Researcher: The target is a DUF6699 domain-containing protein from the fungal family Strophariaceae, possibly just one domain of it, and the binder is a 65-residue minibinder.

Target sequence: MTELIINPLLAYSQHDLAPQSLGGPFPCPIVWDMRRPTEYVHYIGSGQPLTFADLAQLATQPLRESLEITCGFFPGDWPIKITRPAGITVTDVLEAICASMLRRISHAEWNALSEREQGRIKKEFDARWQAADDGGECRQNGVLRKDCLLQHTLFGGLSVYPGMQDKLILSVRRAR

Starting binder: MVENLKKLLNELGEPAIKSGTDAKSFKNLLKPQLNQLDDFDEDDKAAVKKLMKKLIKELEKKEAQ

Structure prediction before any mutation:
Amino acid sequence: MTELIINPLLAYSQHDLAPQSLGGPFPCPIVWDMRRPTEYVHYIGSGQPLTFADLAQLATQPLRESLEITCGFFPGDWPIKITRPAGITVTDVLEAICASMLRRISHAEWNALSEREQGRIKKEFDARWQAADDGGECRQNGVLRKDCLLQHTLFGGLSVYPGMQDKLILSVRRAR
Amino acid sequence: MVENLKKLLNELGEPAIKSGTDAKSFKNLLKPQLNQLDDFDEDDKAAVKKLMKKLIKELEKKEAQ
């Protein structure tokens, strides 16, 4: 059975767990604030955006037509499910994460948060609508999943669930 | 927030113990999850660290067999 290999553009690098790279700036080759559109994904070294050819690469080897991504940092049960009959690409993964982060949180999800968590997320929400050109509309539309990232807004790479061939773990990183 | 991280750790730990994943590989898998703890309060951090230590001890015990 072939082990699932994540495209290096998306993979959390275990080499960054070496002494010189512990918690370092290069756990994966891309920098992306997941609150922003996927056009803002760029290479960490060059700062250049990903090319069309990069984005068209398969997300995994062997290819998968269905993947599920989970993240332990999310305050809710928010599996990111991706289906692509021709094989899931790097673009499909990035777009699926982005689309998930733009969803509103439910009243039930909000009410399940502690007052402390609600306060921290509200601070992120307030900063977002106060900075928006359409701030009044943003405020009325409410809290989005991306507001729940707090300071951990950067894509941190994907890992494989041990023994699973269709389930990945998303890690997130502090922006500063 | 801590509850979903604890759920993830258990979901990773149970198959790893059954499949015989070595403790070093499991620690490496957990490292990025631990880097996310800065936003948790001290009680939640302690709970996560306690769960992680339990899972690692189970893996190390199985490796010693």

Where does the binder sit?

Modeller: Its first two helices lie against the target's G72 and F73 loop and a patch around Y161, P162 and I169. An acidic binder loop faces the target's R120, H152 and R174. All structures and binding effects here are computed predictions, with none measured in a laboratory.

Researcher: What about L to D at position 29? In the binder's second helix, L29 rests on the target's P162.

Modeller: The edit is predicted to be neutral, so the starting design remains the parent sequence. Aspartate still touches P162, suggesting that this contact does not require a hydrophobic residue.

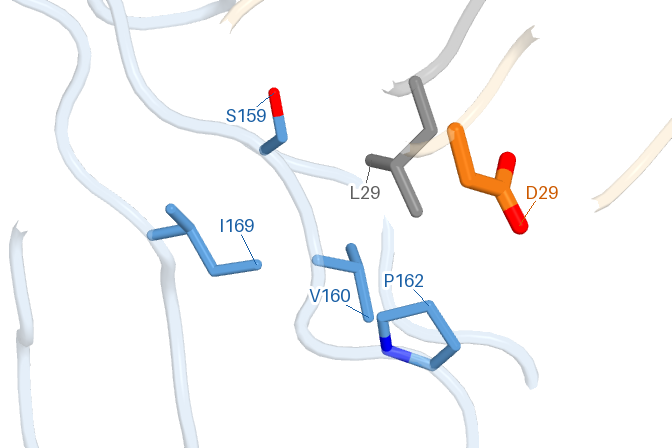
L to D at binder position 29 near target P162 and I169, with the old side chain gray, the new one orange and target residues blue. Only one of the repeated predictions is pictured each time, with dashes for its possible hydrogen bonds; only those that persist from model to model count as bonds in the text.

Researcher: Take K to Q at position 31 with D to E at position 41. Helical K31 grazes the target's Y12, and loop residue D41 hardly reaches its R116.

Modeller: This candidate outperforms the parent sequence in silico, and both edits are kept. Q31 has no lasting target contact, while E41 packs against R116 and forms a salt bridge. Glutamate's longer reach may help, though neither edit is assessed alone.

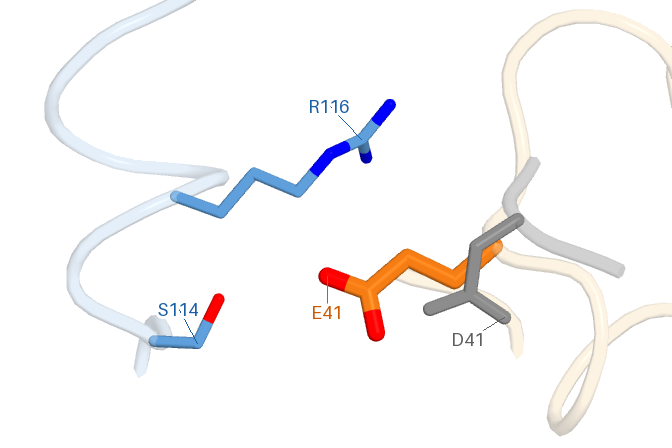
D to E at binder position 41, with target S114 and R116.

Researcher: How does L to I at position 12 fare? L12, in the first helix, contacts the target's Y161 and I169.

Modeller: It scores above the parent sequence and is carried forward. I12 keeps those partners and adds the target's P162. Branching closer to the backbone probably suits this hydrophobic patch.

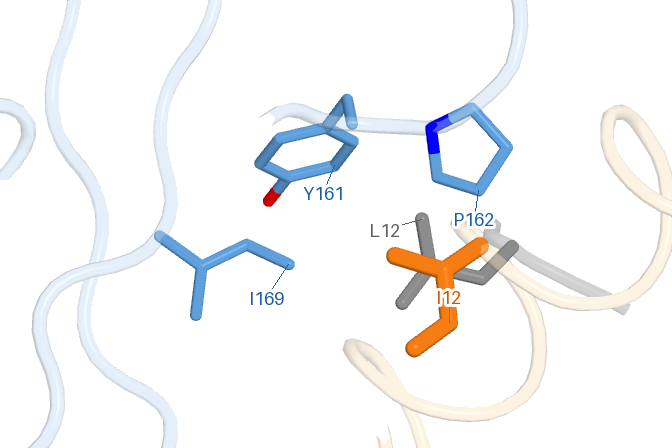
L to I at binder position 12, with target Y161, P162 and I169.

Researcher: And N to F at position 4? From the first helix, N4 hydrogen-bonds to the backbone of target F74 and G76.

Modeller: That is predicted to be strongly deleterious and is dropped. The ring lies against target P75, G76 and D77 but cannot make those hydrogen bonds. This stretch of backbone appears to need a polar partner.

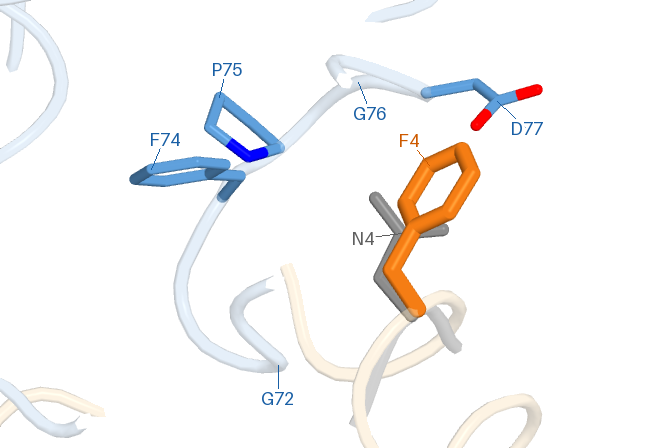
N to F at binder position 4, with target F74, P75, G76 and D77.

Researcher: Consider E to I at position 11 with D to Q at position 39. Helical E11 hydrogen-bonds to the target's Y161. Loop residue D39 makes salt bridges with target R120 and R174, hydrogen-bonds to H152, and packs against F73 and L150.

Modeller: The pair scores far below the parent sequence and is set aside. I11 touches Y161 without a hydrogen bond. Q39 keeps the bond to H152 and a backbone bond to R120, but loses the salt bridges and L150. Removing charge beside arginines is plausibly costly, although either edit could contribute.

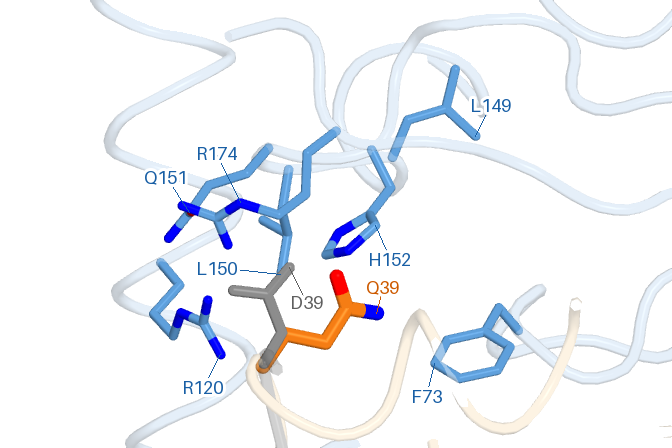
D to Q at binder position 39, with target F73, R120, H152 and R174.

Researcher: What of A to P at position 16 with P to K at position 32? A16, in the first helix, touches the target's P162. P32, in the second, meets its Y12 and S171.

Modeller: This candidate underperforms badly in silico and is discarded. The prediction cannot place it reliably, so its contacts are unknown. Proline may distort the first helix, or lysine may fit poorly.

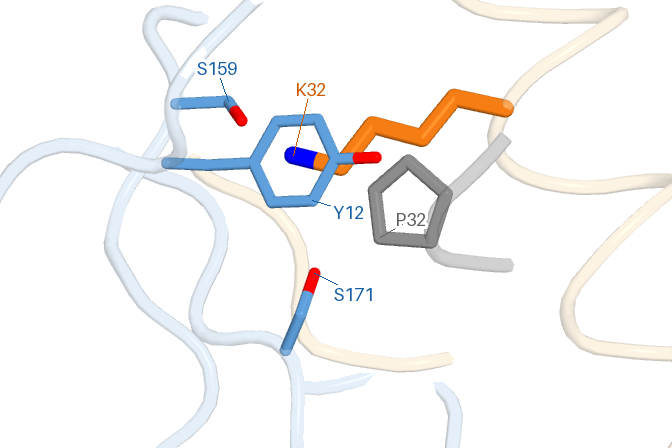
P to K at binder position 32, with the candidate overlaid on the parent sequence's pose beside target Y12, S159 and S171.

Researcher: Suppose the edit is D to E at position 39, where aspartate sits among the target's R120, L150, H152 and R174.

Modeller: It scores below the parent sequence, so D39 stays. Glutamate preserves the salt bridges but loses L150, and the binder's Q36 trades its backbone hydrogen bond from target V172 to F73. Charge alone seems insufficient, with length mattering too.

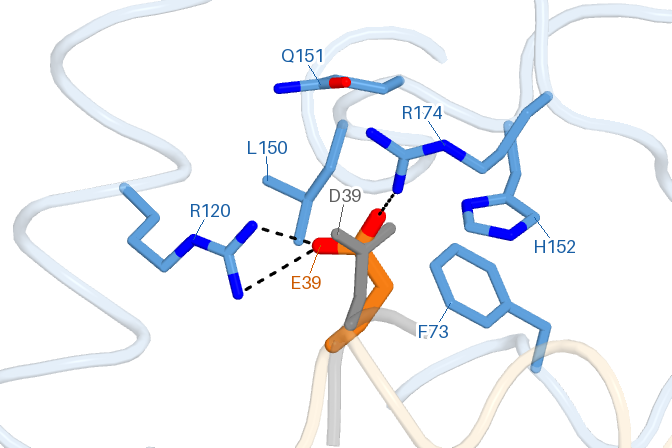
D to E at binder position 39, with target R120, L150, H152 and R174.

Researcher: What happens with S to Q at position 19? S19 is in the first helix, without any consistent target contact.

Modeller: The predicted effect is neutral, and the edit is not adopted. Q19 reaches the backbone of target G163, but a hydrogen bond at the rim may do little more than replace one with water.

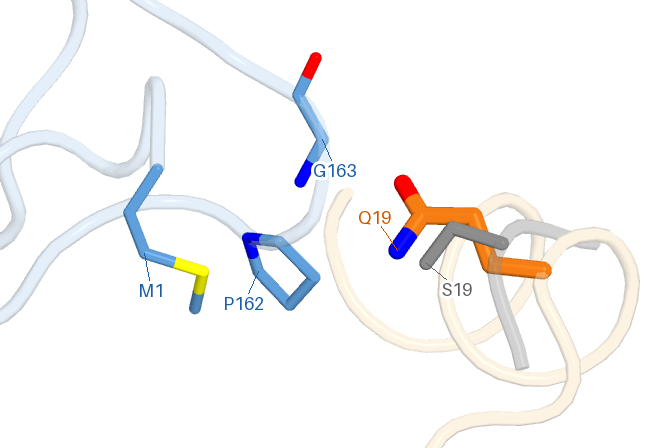
S to Q at binder position 19, with target P162 and G163.

Researcher: How about L to K at position 29 with P to E at position 32? L29 now lies against the target's P162 and I169, and P32 against its Y12 and S171.

Modeller: Together they are predicted to be highly deleterious, and neither is kept. K29 leaves its partners and only brushes target V160. E32 retains Y12 and hydrogen-bonds to target S159, while the binder's I12 loses I169 and its Q33 loses a hydrogen bond to S171. The helices may sit less snugly, but the blame cannot be divided.

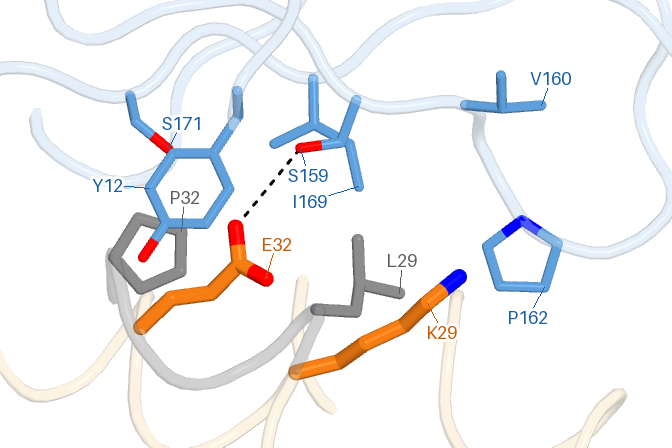
L to K at binder position 29 and P to E at position 32, with target Y12, S159, V160 and P162.

Researcher: And L to V at position 8? This first-helix leucine spans the target's G72, Y161 and I169.

Modeller: Valine underperforms in silico, so leucine remains. Of those partners, V8 reaches only G72. It is shorter and less inclined to form a helix, and either property could matter.

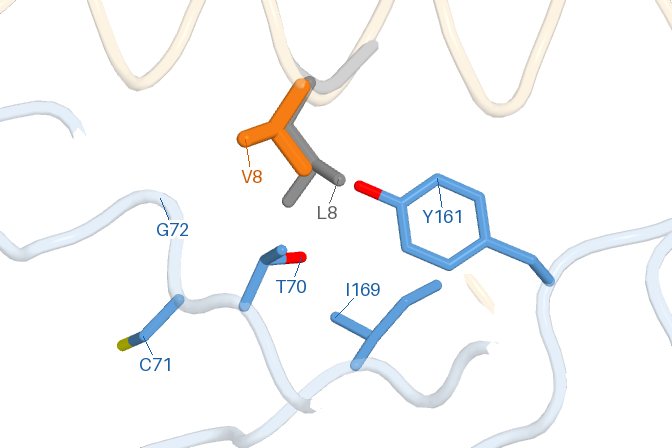
L to V at binder position 8, with target G72, Y161 and I169.

Researcher: Take L to F at position 29 with D to S at position 39. L29 contacts the target's P162 and I169, while D39 pairs with its R120 and R174.

Modeller: The candidate scores below the parent sequence and is left behind. F29 adds target S159, though the binder's I12 loses I169. S39 still hydrogen-bonds to target H152 but forms no salt bridges. The missing charge is a likely cost, and the ring's own effect is unresolved.

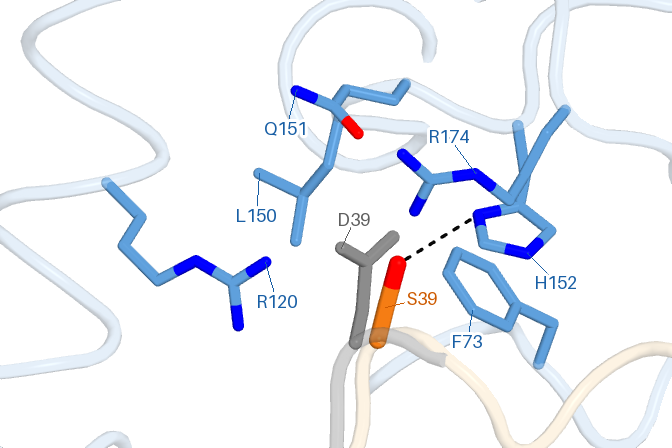
D to S at binder position 39, with target F73, R120, H152 and R174.

Researcher: What does E to G at position 11 do, where glutamate hydrogen-bonds to the target's Y161?

Modeller: It is predicted to be deleterious and is not retained. G11 scarcely meets Y161, and the binder's I12 again loses target I169. The lost bond may matter, but glycine could also loosen the helix.

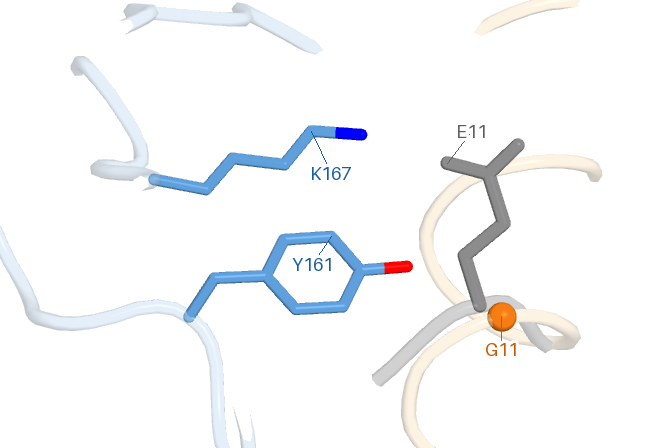
E to G at binder position 11, with target Y161 and K167.

Researcher: What about L to M at position 5? In the first helix, L5 packs against the target's G72, and their backbones share a hydrogen bond.

Modeller: Methionine outperforms leucine in silico and joins the parent sequence. The G72 contacts persist, and the binder's K7 gains a salt bridge with target D77. A flexible side chain may let the helix settle, though its own contacts do not explain the gain.

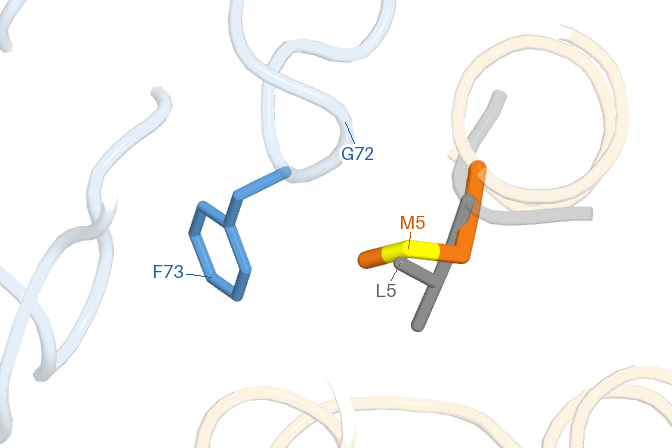
L to M at binder position 5, with target G72 and F73.

Researcher: Consider F to Y at position 40, a loop residue resting on the target's F73.

Modeller: It scores far below the parent sequence, which keeps F40. Tyrosine still meets F73, so the contacts offer no explanation. Perhaps its hydroxyl is buried without a partner.

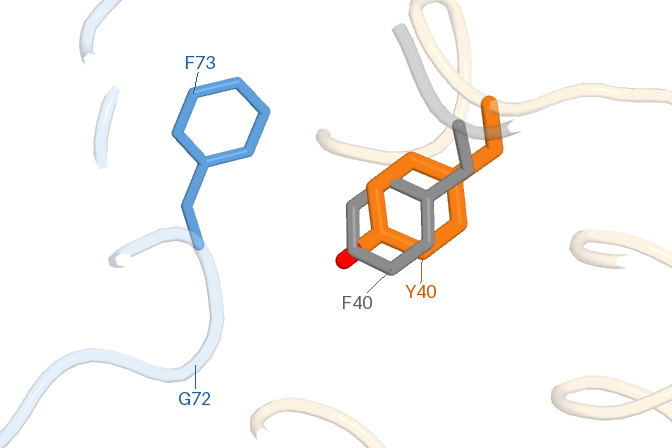
F to Y at binder position 40, with target G72 and F73.

Researcher: And N to G at position 35? N35, in the second helix, only skims the target's H152.

Modeller: The candidate scores level with the parent sequence and is not taken forward. G35 makes a backbone hydrogen bond to H152. The asparagine side chain seems to contribute little.

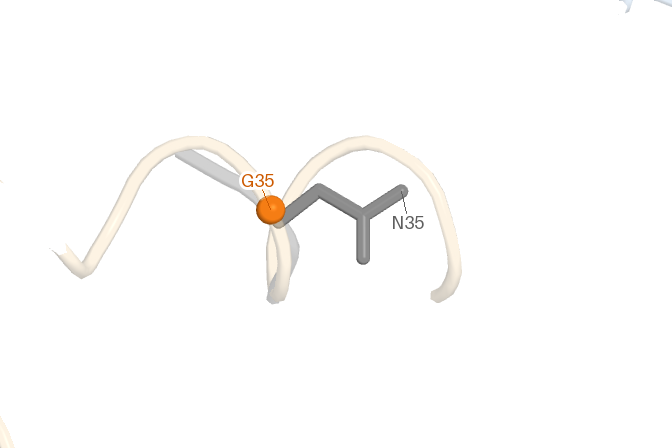
N to G at binder position 35, with no target residue near enough to draw.

Researcher: How does P to A at position 15 fare? P15 sits in the first helix, just grazing the target's P162.

Modeller: The edit is predicted to be beneficial and is kept. A15 packs against target Y161 and P162, and alanine probably allows a more regular helix. Meanwhile the binder's L8 loses Y161 and I169, and its E11 loses the bond to Y161, so those particular contacts appear dispensable.

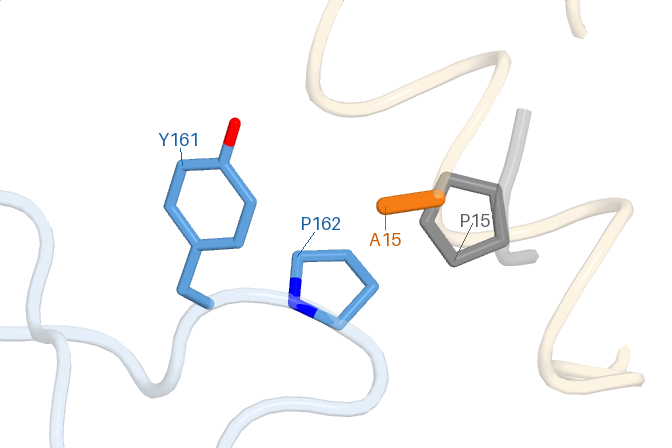
P to A at binder position 15, with target Y161 and P162.

Researcher: What of Q to E at position 36? From the second helix, Q36 touches the target's F73, S171 and V172, and hydrogen-bonds to the V172 backbone.

Modeller: Glutamate underperforms in silico, so Q36 stays. E36 keeps the backbone bond but loses S171, as does the binder's Q33. A charge may be harder to shelter here than a neutral amide.

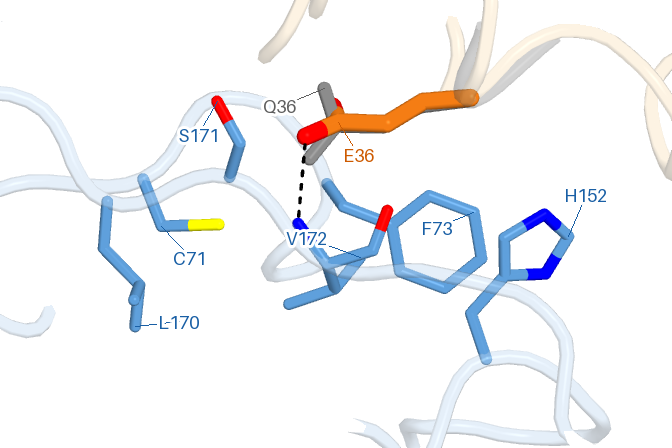
Q to E at binder position 36, with target F73, S171 and V172.

Researcher: And A to M at position 16, where alanine lies against the target's P162?

Modeller: That is predicted to be severely deleterious and is dropped. M16 still touches P162, and the binder's E11 regains its bond to target Y161, but A15 loses Y161. The extra bulk probably displaces the helix.

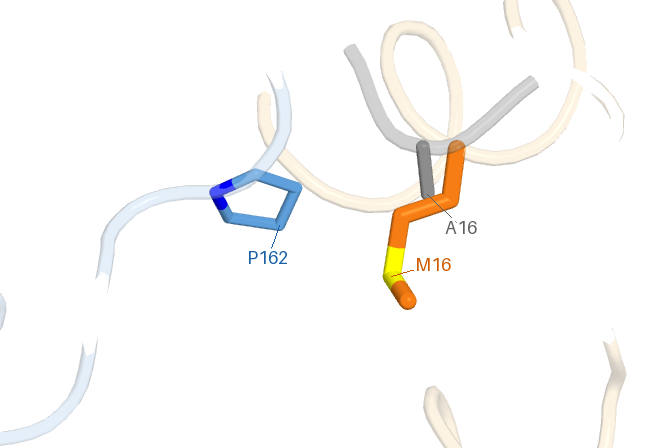
A to M at binder position 16, with target P162.

Researcher: Which design comes out best overall?

Modeller: The one combining L to M at position 5, L to I at position 12, P to A at position 15, K to Q at position 31 and D to E at position 41. It scores far above the start, with a confidently predicted interface.

Final binder: MVENMKKLLNEIGEAAIKSGTDAKSFKNLLQPQLNQLDDFEEDDKAAVKKLMKKLIKELEKKEAQ

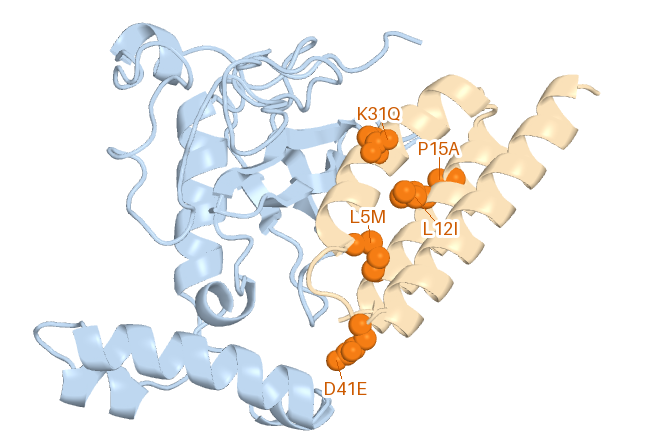
The final complex, with the target pale blue, the binder pale orange and side chains that differ from the start as orange spheres.

Researcher: So what does this target want from a binder?

Modeller: Along the first helix, the predictions favor polar N4 against the target's loop backbone, with hydrophobic M5 and L8 on its G72. At the target's Y161 and P162, they favor branched I12 and small A15 and A16. Further along, they prefer neutral Q36 by target V172, an unmodified F40 ring on F73, and short, acidic D39 at R120 and R174. E41 beside target R116 and the original P32 also look suitable, though both rest on paired edits.

They disfavor an aromatic ring at binder position 4, valine at 8, glycine at 11, bulk at 16, negative charge at 36, a longer side chain at 39 and an added hydroxyl at 40. Extra hydrogen bonds from positions 19 and 35 bring no predicted gain.